# Shaping a minibinder against a DUF5082 protein

The starting design is a 91-residue minibinder that lies against a largely helical surface of its target, a DUF5082 domain-containing protein from Lachnospiraceae. Every structure and outcome here reflects a computed view of the interface, and none comes from a laboratory measurement.

Target sequence: MADLSTKDYKRFVDGIKEQYNNLLTEKETQLKNVEEDDKKLHDNICCKWAEYDMFCELYGITSQKAENVSDEIGKLIQEYDKEDNQTKIDNLKREIEWLKSKVQI

Starting design: MSERLKGYLLLLIERDEEGRERALRPEAIENERFIEDRARELREVAAESNAEPVVIPLGPDVDLEELRERVRARGGSEDYMRALDRQLRFL

Predicted structure:
């Protein structure tokens, strides 16, 4: 019976779990940052819609002011689509779930 | 094959007591994520009127010229139709 010390095996497993914990922390930080980026872009678009509503009421839907803000909103939505932060968030959440299974049980 | 929508058309439509419709303000939005929230905001914009947002999903093969003429038939003024044309540029 090659009885590898229970302490040696436990030390090896604890080291692996520490590496997974470090990666988990990194991914959780990345998730928080991407969520903040998503919210910032989303909130900016919503603020522009409020501005558009105001200009439509004050100057009319064909006014240059309303048209300019509408163009900005269209471009911001295209930027939001290109960033695709929701896919990044979904991927990070899956990685985090996998990492949690490695460090917990 | 994905049945990907081209986008959504949100029409703010006022109804009189006889049910006649008048289109007030068009918006075209490609990203589905914003539709529910935007429709809710438009209801607040129209809170003191008989207007409601109508959401029309647009399929990938939608005939935009035919859509345009249908909207004109629903009471679209020339100002409204010009605004519609600008909105459709983003789809």
């Amino acid at each position: 019976m090659a009885d590898l010390s229970t302490k040696d095996y436990k030390r090896f497993v604890d080291g692996i779990k520490e590496q997974y914990n470090n990666l988990l922390t990194e991914k959780e930080t990345q998730l928080k940052n991407v969520e903040e980026d998503d919210k910032k872009l989303h909130d900016n678009i919503c603020c522009k819609w409020a501005e558009y509503d105001m200009f439509c009421e004050l100057y009319g839907i064909t006014s240059q002011k309303a048209e300019n803000v509408s163009d900005e909103i269209g471009k911001l939505i295209q930027e939001y689509d290109k960033e695709d932060n929701q896919t990044k968030i979904d991927n990070l959440k899956r990685e985090i779930e996998w990492l949690k299974s490695k460090v917990q049980i | 094959m994905s049945e990907r929508l081209k986008g959504y058309l949100l029409l703010l439509i006022e109804r009189d007591e006889e049910g006649r419709e008048r289109a007030l303000r068009p918006e075209a939005i490609e990203n589905e994520r914003f539709i529910e929230d935007r429709a809710r905001e438009l209801r607040e914009v129209a809170a003191e009127s008989n207007a409601e947002p109508v959401v029309i999903p647009l399929g990938p093969d939608v005939d935009l010229e035919e859509l345009r003429e249908r909207v004109r038939a629903r009471g679209g003024s020339e100002d409204y139709m010009r605004a519609l044309d600008r909105q459709l540029r983003f789809l």

The binder's first helix sets F34 among the target's H42, I45, W49 and Y80, with binder residues R33 and R38 on either side. R38 and the strand residue R25 both form salt bridges with the target's D53, while N31, in a binder loop, hydrogen-bonds to the target's D81. The binder's third helix runs from the target's I61 and T62 toward its acidic E67 and D71.

Each variant is compared with the working design, meaning the best design so far. At first that is the starting design.

## The third helix and the surface near target W49

Does R89→F raise predicted binding? It doesn't; it lowers it sharply. In the working design, R89 sits near the end of the third helix and forms a salt bridge with the target's D71. Phenylalanine has no charge to offer a carboxylate, so the missing pair is a likely cause. The variant has no reliable pose, which leaves the new ring's contacts unknown.

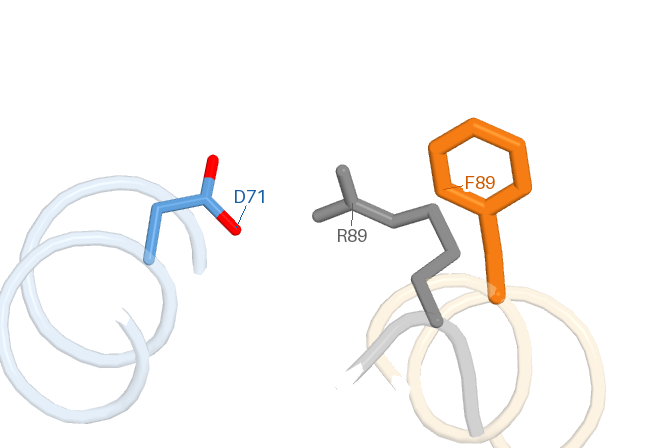
R89→F is laid onto the earlier pose beside target D71, with the old side chain gray, the new one orange and the target residue blue. The close-ups each come from a single predicted structure, whose polar contacts are dashed; the text goes by what most predictions agree on, which may be fewer bonds.

Does L24→Y damage the interface? Yes, binding is predicted to suffer. L24, on the binder's second strand, only grazes the target's I61, and with tyrosine there the binder cannot be placed with confidence. So light a contact does not explain the loss, though a larger, more polar side chain might disturb the binder's own packing.

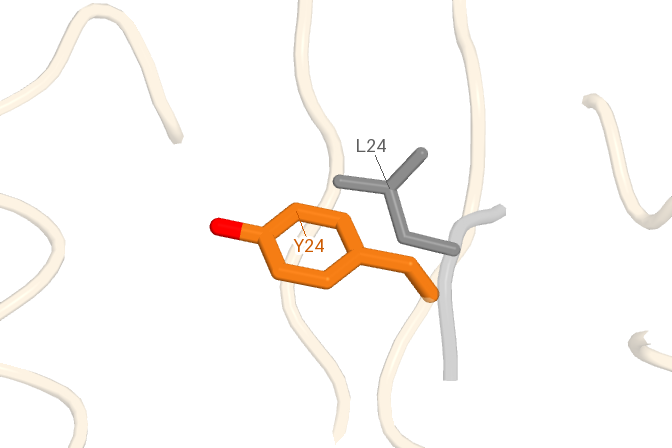
L24→Y is shown with no target residue close enough to be drawn.

After E41→K + F90→V, does the binder hold the target more or less avidly? Less avidly, the prediction suggests. E41, on the first helix, skims the target's W49, while F90, on the third, rests against the target's D71 and G74. Valine is shorter than phenylalanine and less suited to a helix, so it may cover that surface poorly. However, the variant's pose is uncertain, and the loss cannot be assigned to either edit alone.

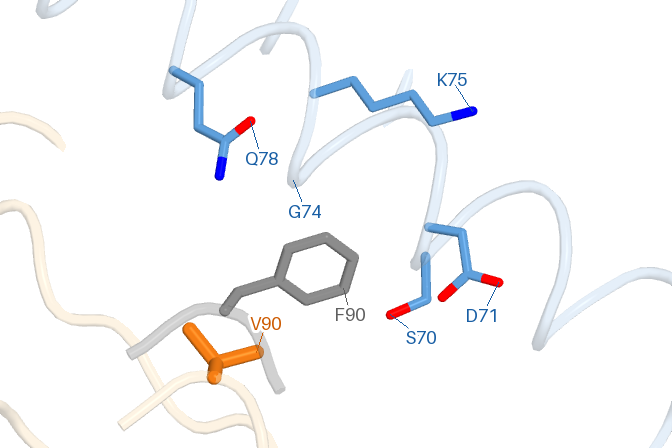
F90→V is shown with target S70, D71, G74, K75 and Q78.

Is it true that R38→K would impair recognition of the target? It is, and the expected loss is large. From the first helix, R38 lies against the target's W49 and pairs with its D53. Lysine keeps the positive charge, yet no dependable pose emerges. Charge alone therefore seems insufficient: arginine's flat guanidinium group can rest on an aromatic ring while hydrogen-bonding to a carboxylate, a combination that lysine handles less well.

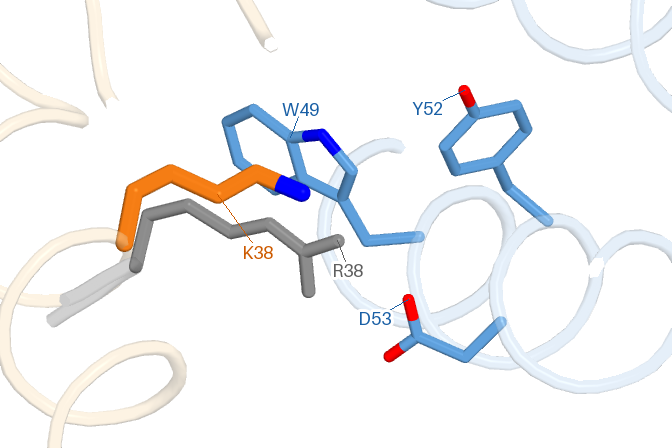
R38→K is overlaid on the earlier pose with target W49, Y52 and D53.

In which direction does R89→M + F90→E move binding? Steeply downward, by prediction. Methionine cannot make R89's salt bridge to the target's D71, and glutamate puts a negative charge where F90 lies against that same aspartate and the target's G74. The complex has no clear arrangement. Trading attraction for repulsion is a plausible reason, although the share of each edit is unknown.

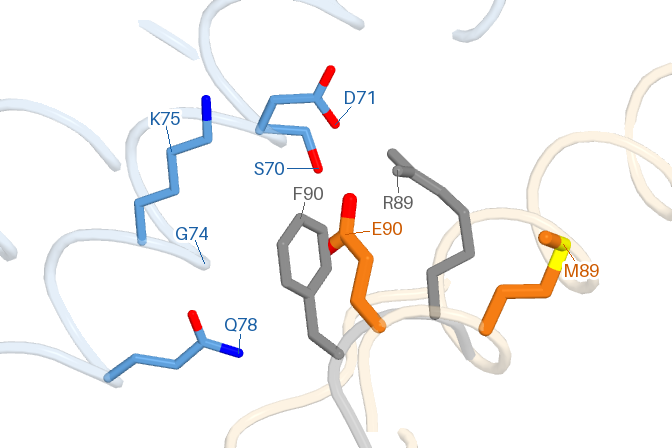
R89→M + F90→E is superimposed on the earlier pose near target S70, D71, G74, K75 and Q78.

## The target's aromatic residues and its I61 loop

Is the R33→N variant worth pursuing for binding? No, it is predicted to bind far worse. R33, early in the first helix, hydrogen-bonds to the target's Y80 and lies along that ring and the target's Q86. Asparagine can also donate hydrogen bonds, but it is probably too short to span this surface. The binder's position becomes uncertain.

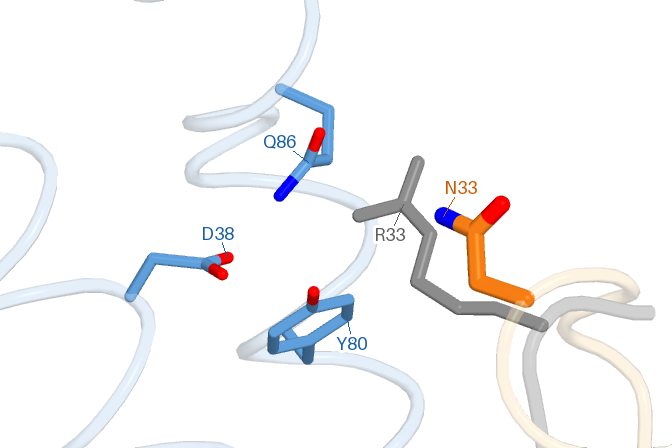
R33→N is laid onto the earlier pose with target D38, Y80 and Q86.

Does R25→F strengthen binding? It doesn't; computed binding falls a long way. R25 reaches from the second strand to pair with the target's D53, and it also touches the target's C56 and I61. Phenylalanine might suit those nonpolar neighbors, but it cannot replace the salt bridge. No trustworthy pose remains, which suggests that the charged tip matters here.

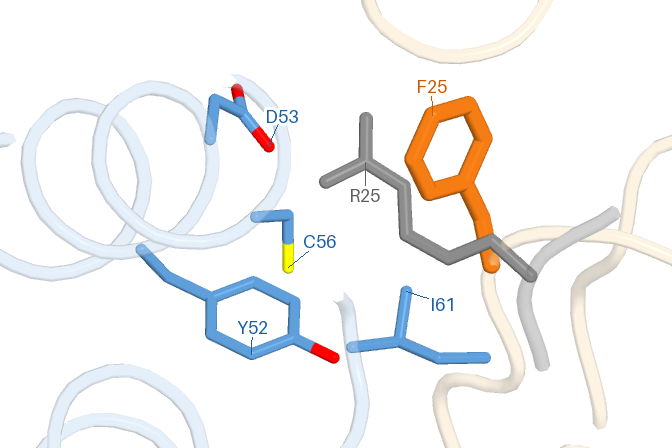
R25→F is overlaid on the earlier pose among target Y52, D53, C56 and I61.

Does Q87→N harm the interface? Yes, modelled binding weakens. Q87, on the third helix, hydrogen-bonds to the target's S70. Asparagine carries the same amide on a chain one carbon shorter, and the variant does not settle convincingly on the target. Hydrogen bonds tolerate only a narrow range of distances, so lost reach is a reasonable inference.

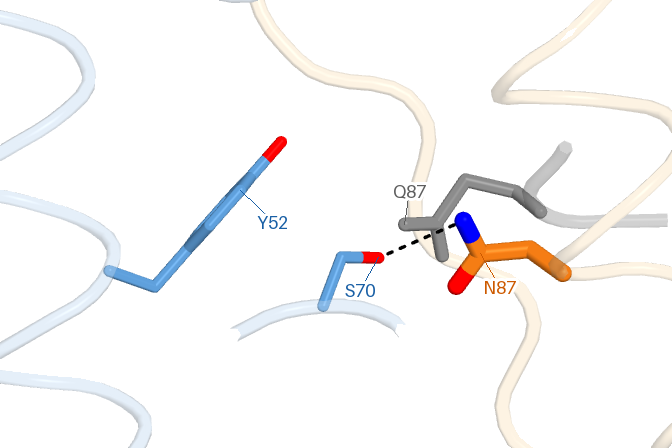
Q87→N is shown beside target Y52 and S70.

With F34→Y, does the binder engage more or less avidly? Much less avidly, according to the prediction. F34 projects from the first helix into the patch formed by the target's H42, I45, W49 and Y80. Tyrosine adds only a hydroxyl, yet the binder can no longer be positioned reliably. The patch may lack either room for that group or a hydrogen-bond partner for it.

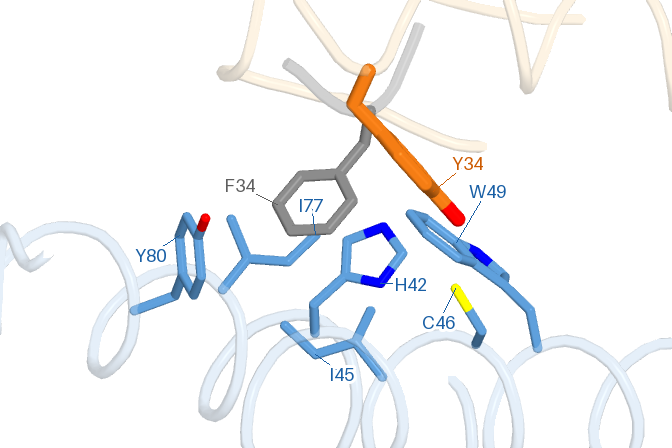
F34→Y is superimposed on the earlier pose among target H42, I45, C46, W49, I77 and Y80.

Is it true that Y80→F, on the binder's third helix, would impair recognition? It is not; recognition is predicted to improve. The binder's Y80, distinct from the target tyrosine of the same number, brushes the target's I61, and phenylalanine does likewise. Elsewhere, the binder's F34 gains contact with the target's I77. The local contacts do not explain the gain, though removing the hydroxyl may let the binder seat a little differently. This variant becomes the working design.

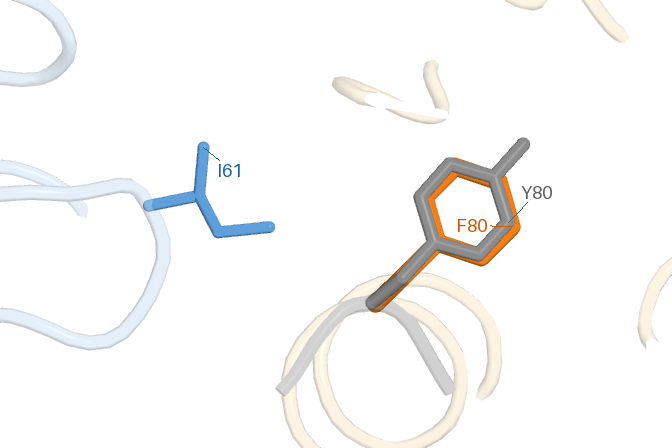
The binder's Y80→F is shown near target I61.

Which way does binding move with N31→W? It is expected to deteriorate greatly. N31, in the loop before the first helix, sits against the target's D81 and hydrogen-bonds to it. A small amide suits that close polar contact, whereas tryptophan may be too bulky to keep the geometry. The variant's pose is too uncertain to confirm this.

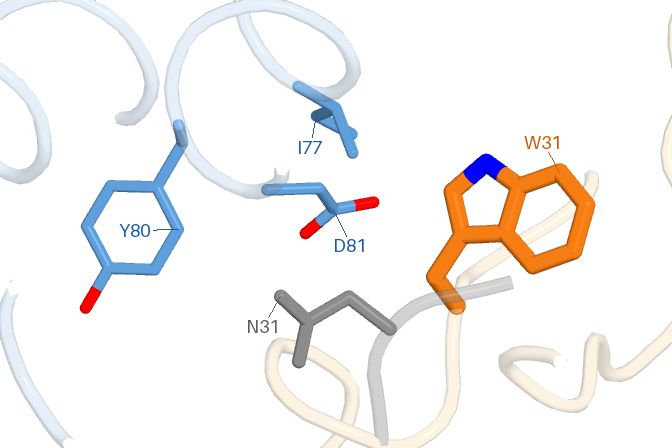
N31→W is laid onto the earlier pose beside target I77, Y80 and D81.

## The first helix beside target C46

Is E41→K + R82→K worth pursuing? No, its predicted binding is far weaker. In the working design, E41 lightly touches the target's C46 and W49. K41 instead lies against the target's D53, and the binder's V45 loses its contact with that aspartate. Position 82, on the third helix, grazes the target's T62 with either side chain. K41 may disturb the arrangement around D53, and both variants containing it fare worse, but neither tests it alone.

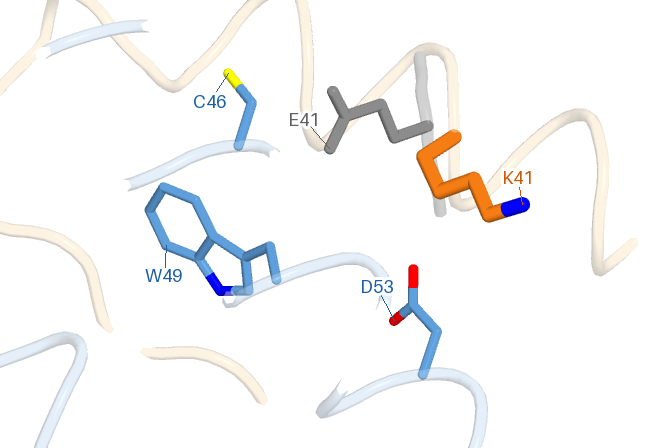
E41→K is shown with target C46, W49 and D53.

Does E41→Q raise predicted binding? It does. Where glutamate makes only glancing contact, glutamine hydrogen-bonds to the backbone of the target's C46. The binder's D37 also gains a hydrogen bond to the target's H42, while its F90 slips off the target's D71. Glutamine keeps glutamate's length, drops the charge and adds a hydrogen-bond donor, which probably suits this spot on an acidic surface. E41→Q joins Y80→F in the working design.

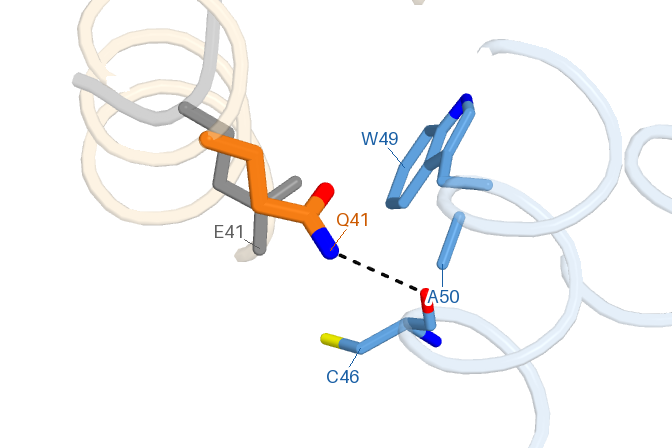
E41→Q is shown with target C46, W49 and A50.

## Loops, strands and helix ends

Does P26→L damage the interface? Yes, binding is expected to decline. P26, in a binder loop between strands, skims the target's Y52 and I61, and leucine keeps only the faint Y52 contact. The binder's R25 loses contact with target I61, although its F80 and F90 settle against target I61 and D71 respectively. Proline's rigidity may help position R25, but these mixed changes give no clear explanation.

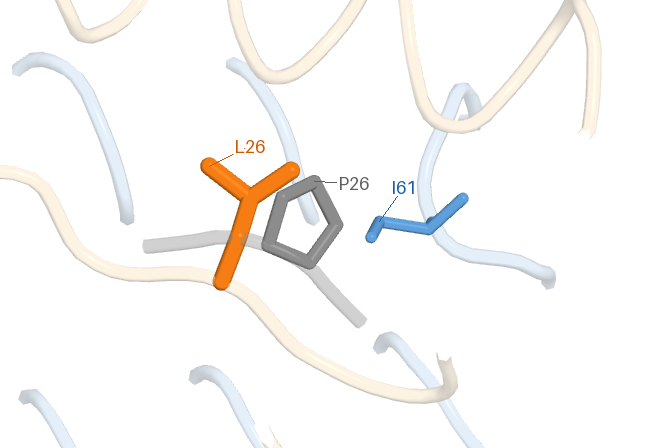
P26→L is shown near target I61.

After F90→L, is binding more or less avid? Less avid, as modelled. Near the end of the third helix, F90 covers the target's G74, whereas leucine only brushes the target's S70 and D71. Glycine leaves a shallow hollow on a helix surface, and a broad ring probably fills it better than a smaller, branched side chain.

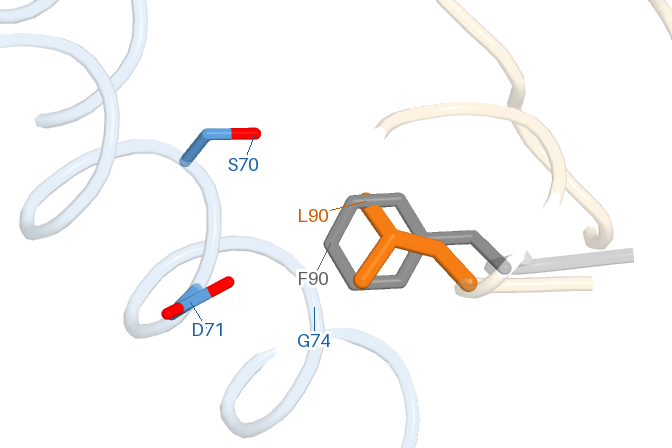
F90→L is shown beside target S70, D71 and G74.

Is it true that R33→N would impair recognition with Y80→F + E41→Q in place? Yes, predicted recognition is severely impaired. In this working design, R33 lies against the target's H42 and Y80, and asparagine again leaves the binder without a credible pose. The same result in both backgrounds supports the idea that this position needs arginine's reach, its charge or both.

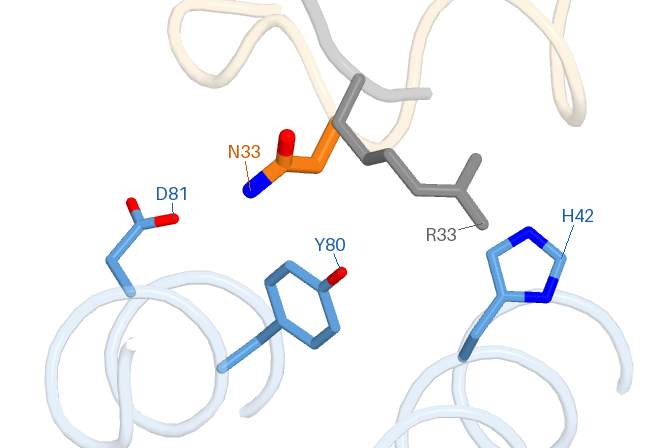
R33→N is overlaid on the earlier pose with target H42, Y80 and D81.

In which direction does E27→N + E30→R shift binding? Upward: predicted binding improves. E27, on the third strand, holds a negative charge near the target's D53, while neutral N27 just touches the target's W49 and Y52. The loop residue E30 has no steady partner in the working design, but R30 lies along the target's I77 and Q78 and forms a salt bridge with its D81.

Other binder residues adjust too: R25 trades target I61 for Y52, N31 packs against target D81, and D79 meets target I61. Relief of repulsion and the new charge pair could both contribute, and neither edit is tested alone. Both are carried forward.

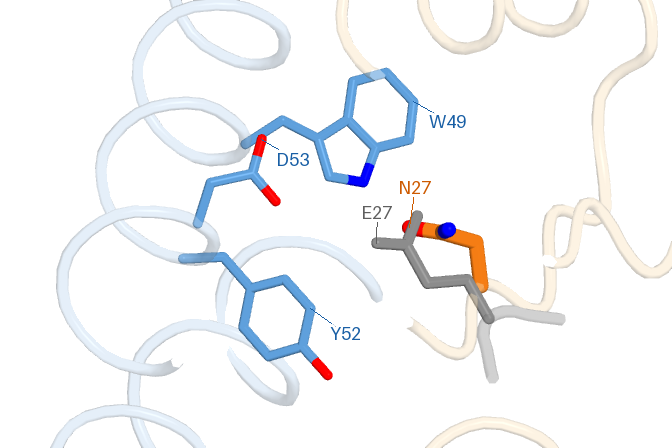
E27→N is shown with target W49, Y52 and D53.

## The whole interface

The best design overall carries E27→N + E30→R + E41→Q + Y80→F. It is predicted to bind far better than the starting design, and its interface is modelled with confidence.

Final design: MSERLKGYLLLLIERDEEGRERALRPNAIRNERFIEDRARQLREVAAESNAEPVVIPLGPDVDLEELRERVRARGGSEDFMRALDRQLRFL

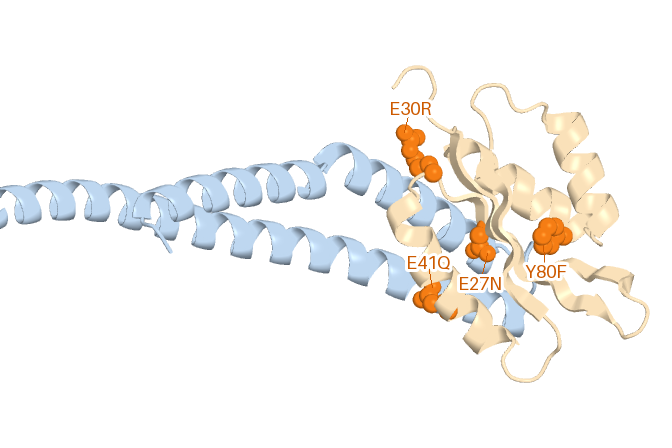
The whole final complex is shown with the target pale blue, the binder pale orange and the side chains that differ from the start as orange spheres.

The predictions favor a binder that combines aromatic packing with arginines facing the target's acidic residues. Binder position 34 calls for phenylalanine against the target's H42, I45, W49, I77 and Y80, and position 90 for a ring over the target's G74. Arginines at 25 and 38 serve the target's D53, while R33 lies on the target's Y80 and pairs with its D38. In the best design, R30 pairs with target D81, R82 with target E67, and R86 with target E67 and D71. R89 is also worth keeping, although its starting salt bridge is not among the final contacts.

Around these positions, the predictions favor amides of suitable length: asparagine at binder position 31 and glutamine at 41 and 87. They also prefer P26, L24 and F80 to the alternatives tried, for less evident reasons. They argue against placing acidic side chains beside the target's carboxylates, shortening side chains that reach a polar partner, and adding bulk at 31 or 34. Even close substitutes, such as lysine for R38 or tyrosine for F34, carry a large predicted cost on this surface.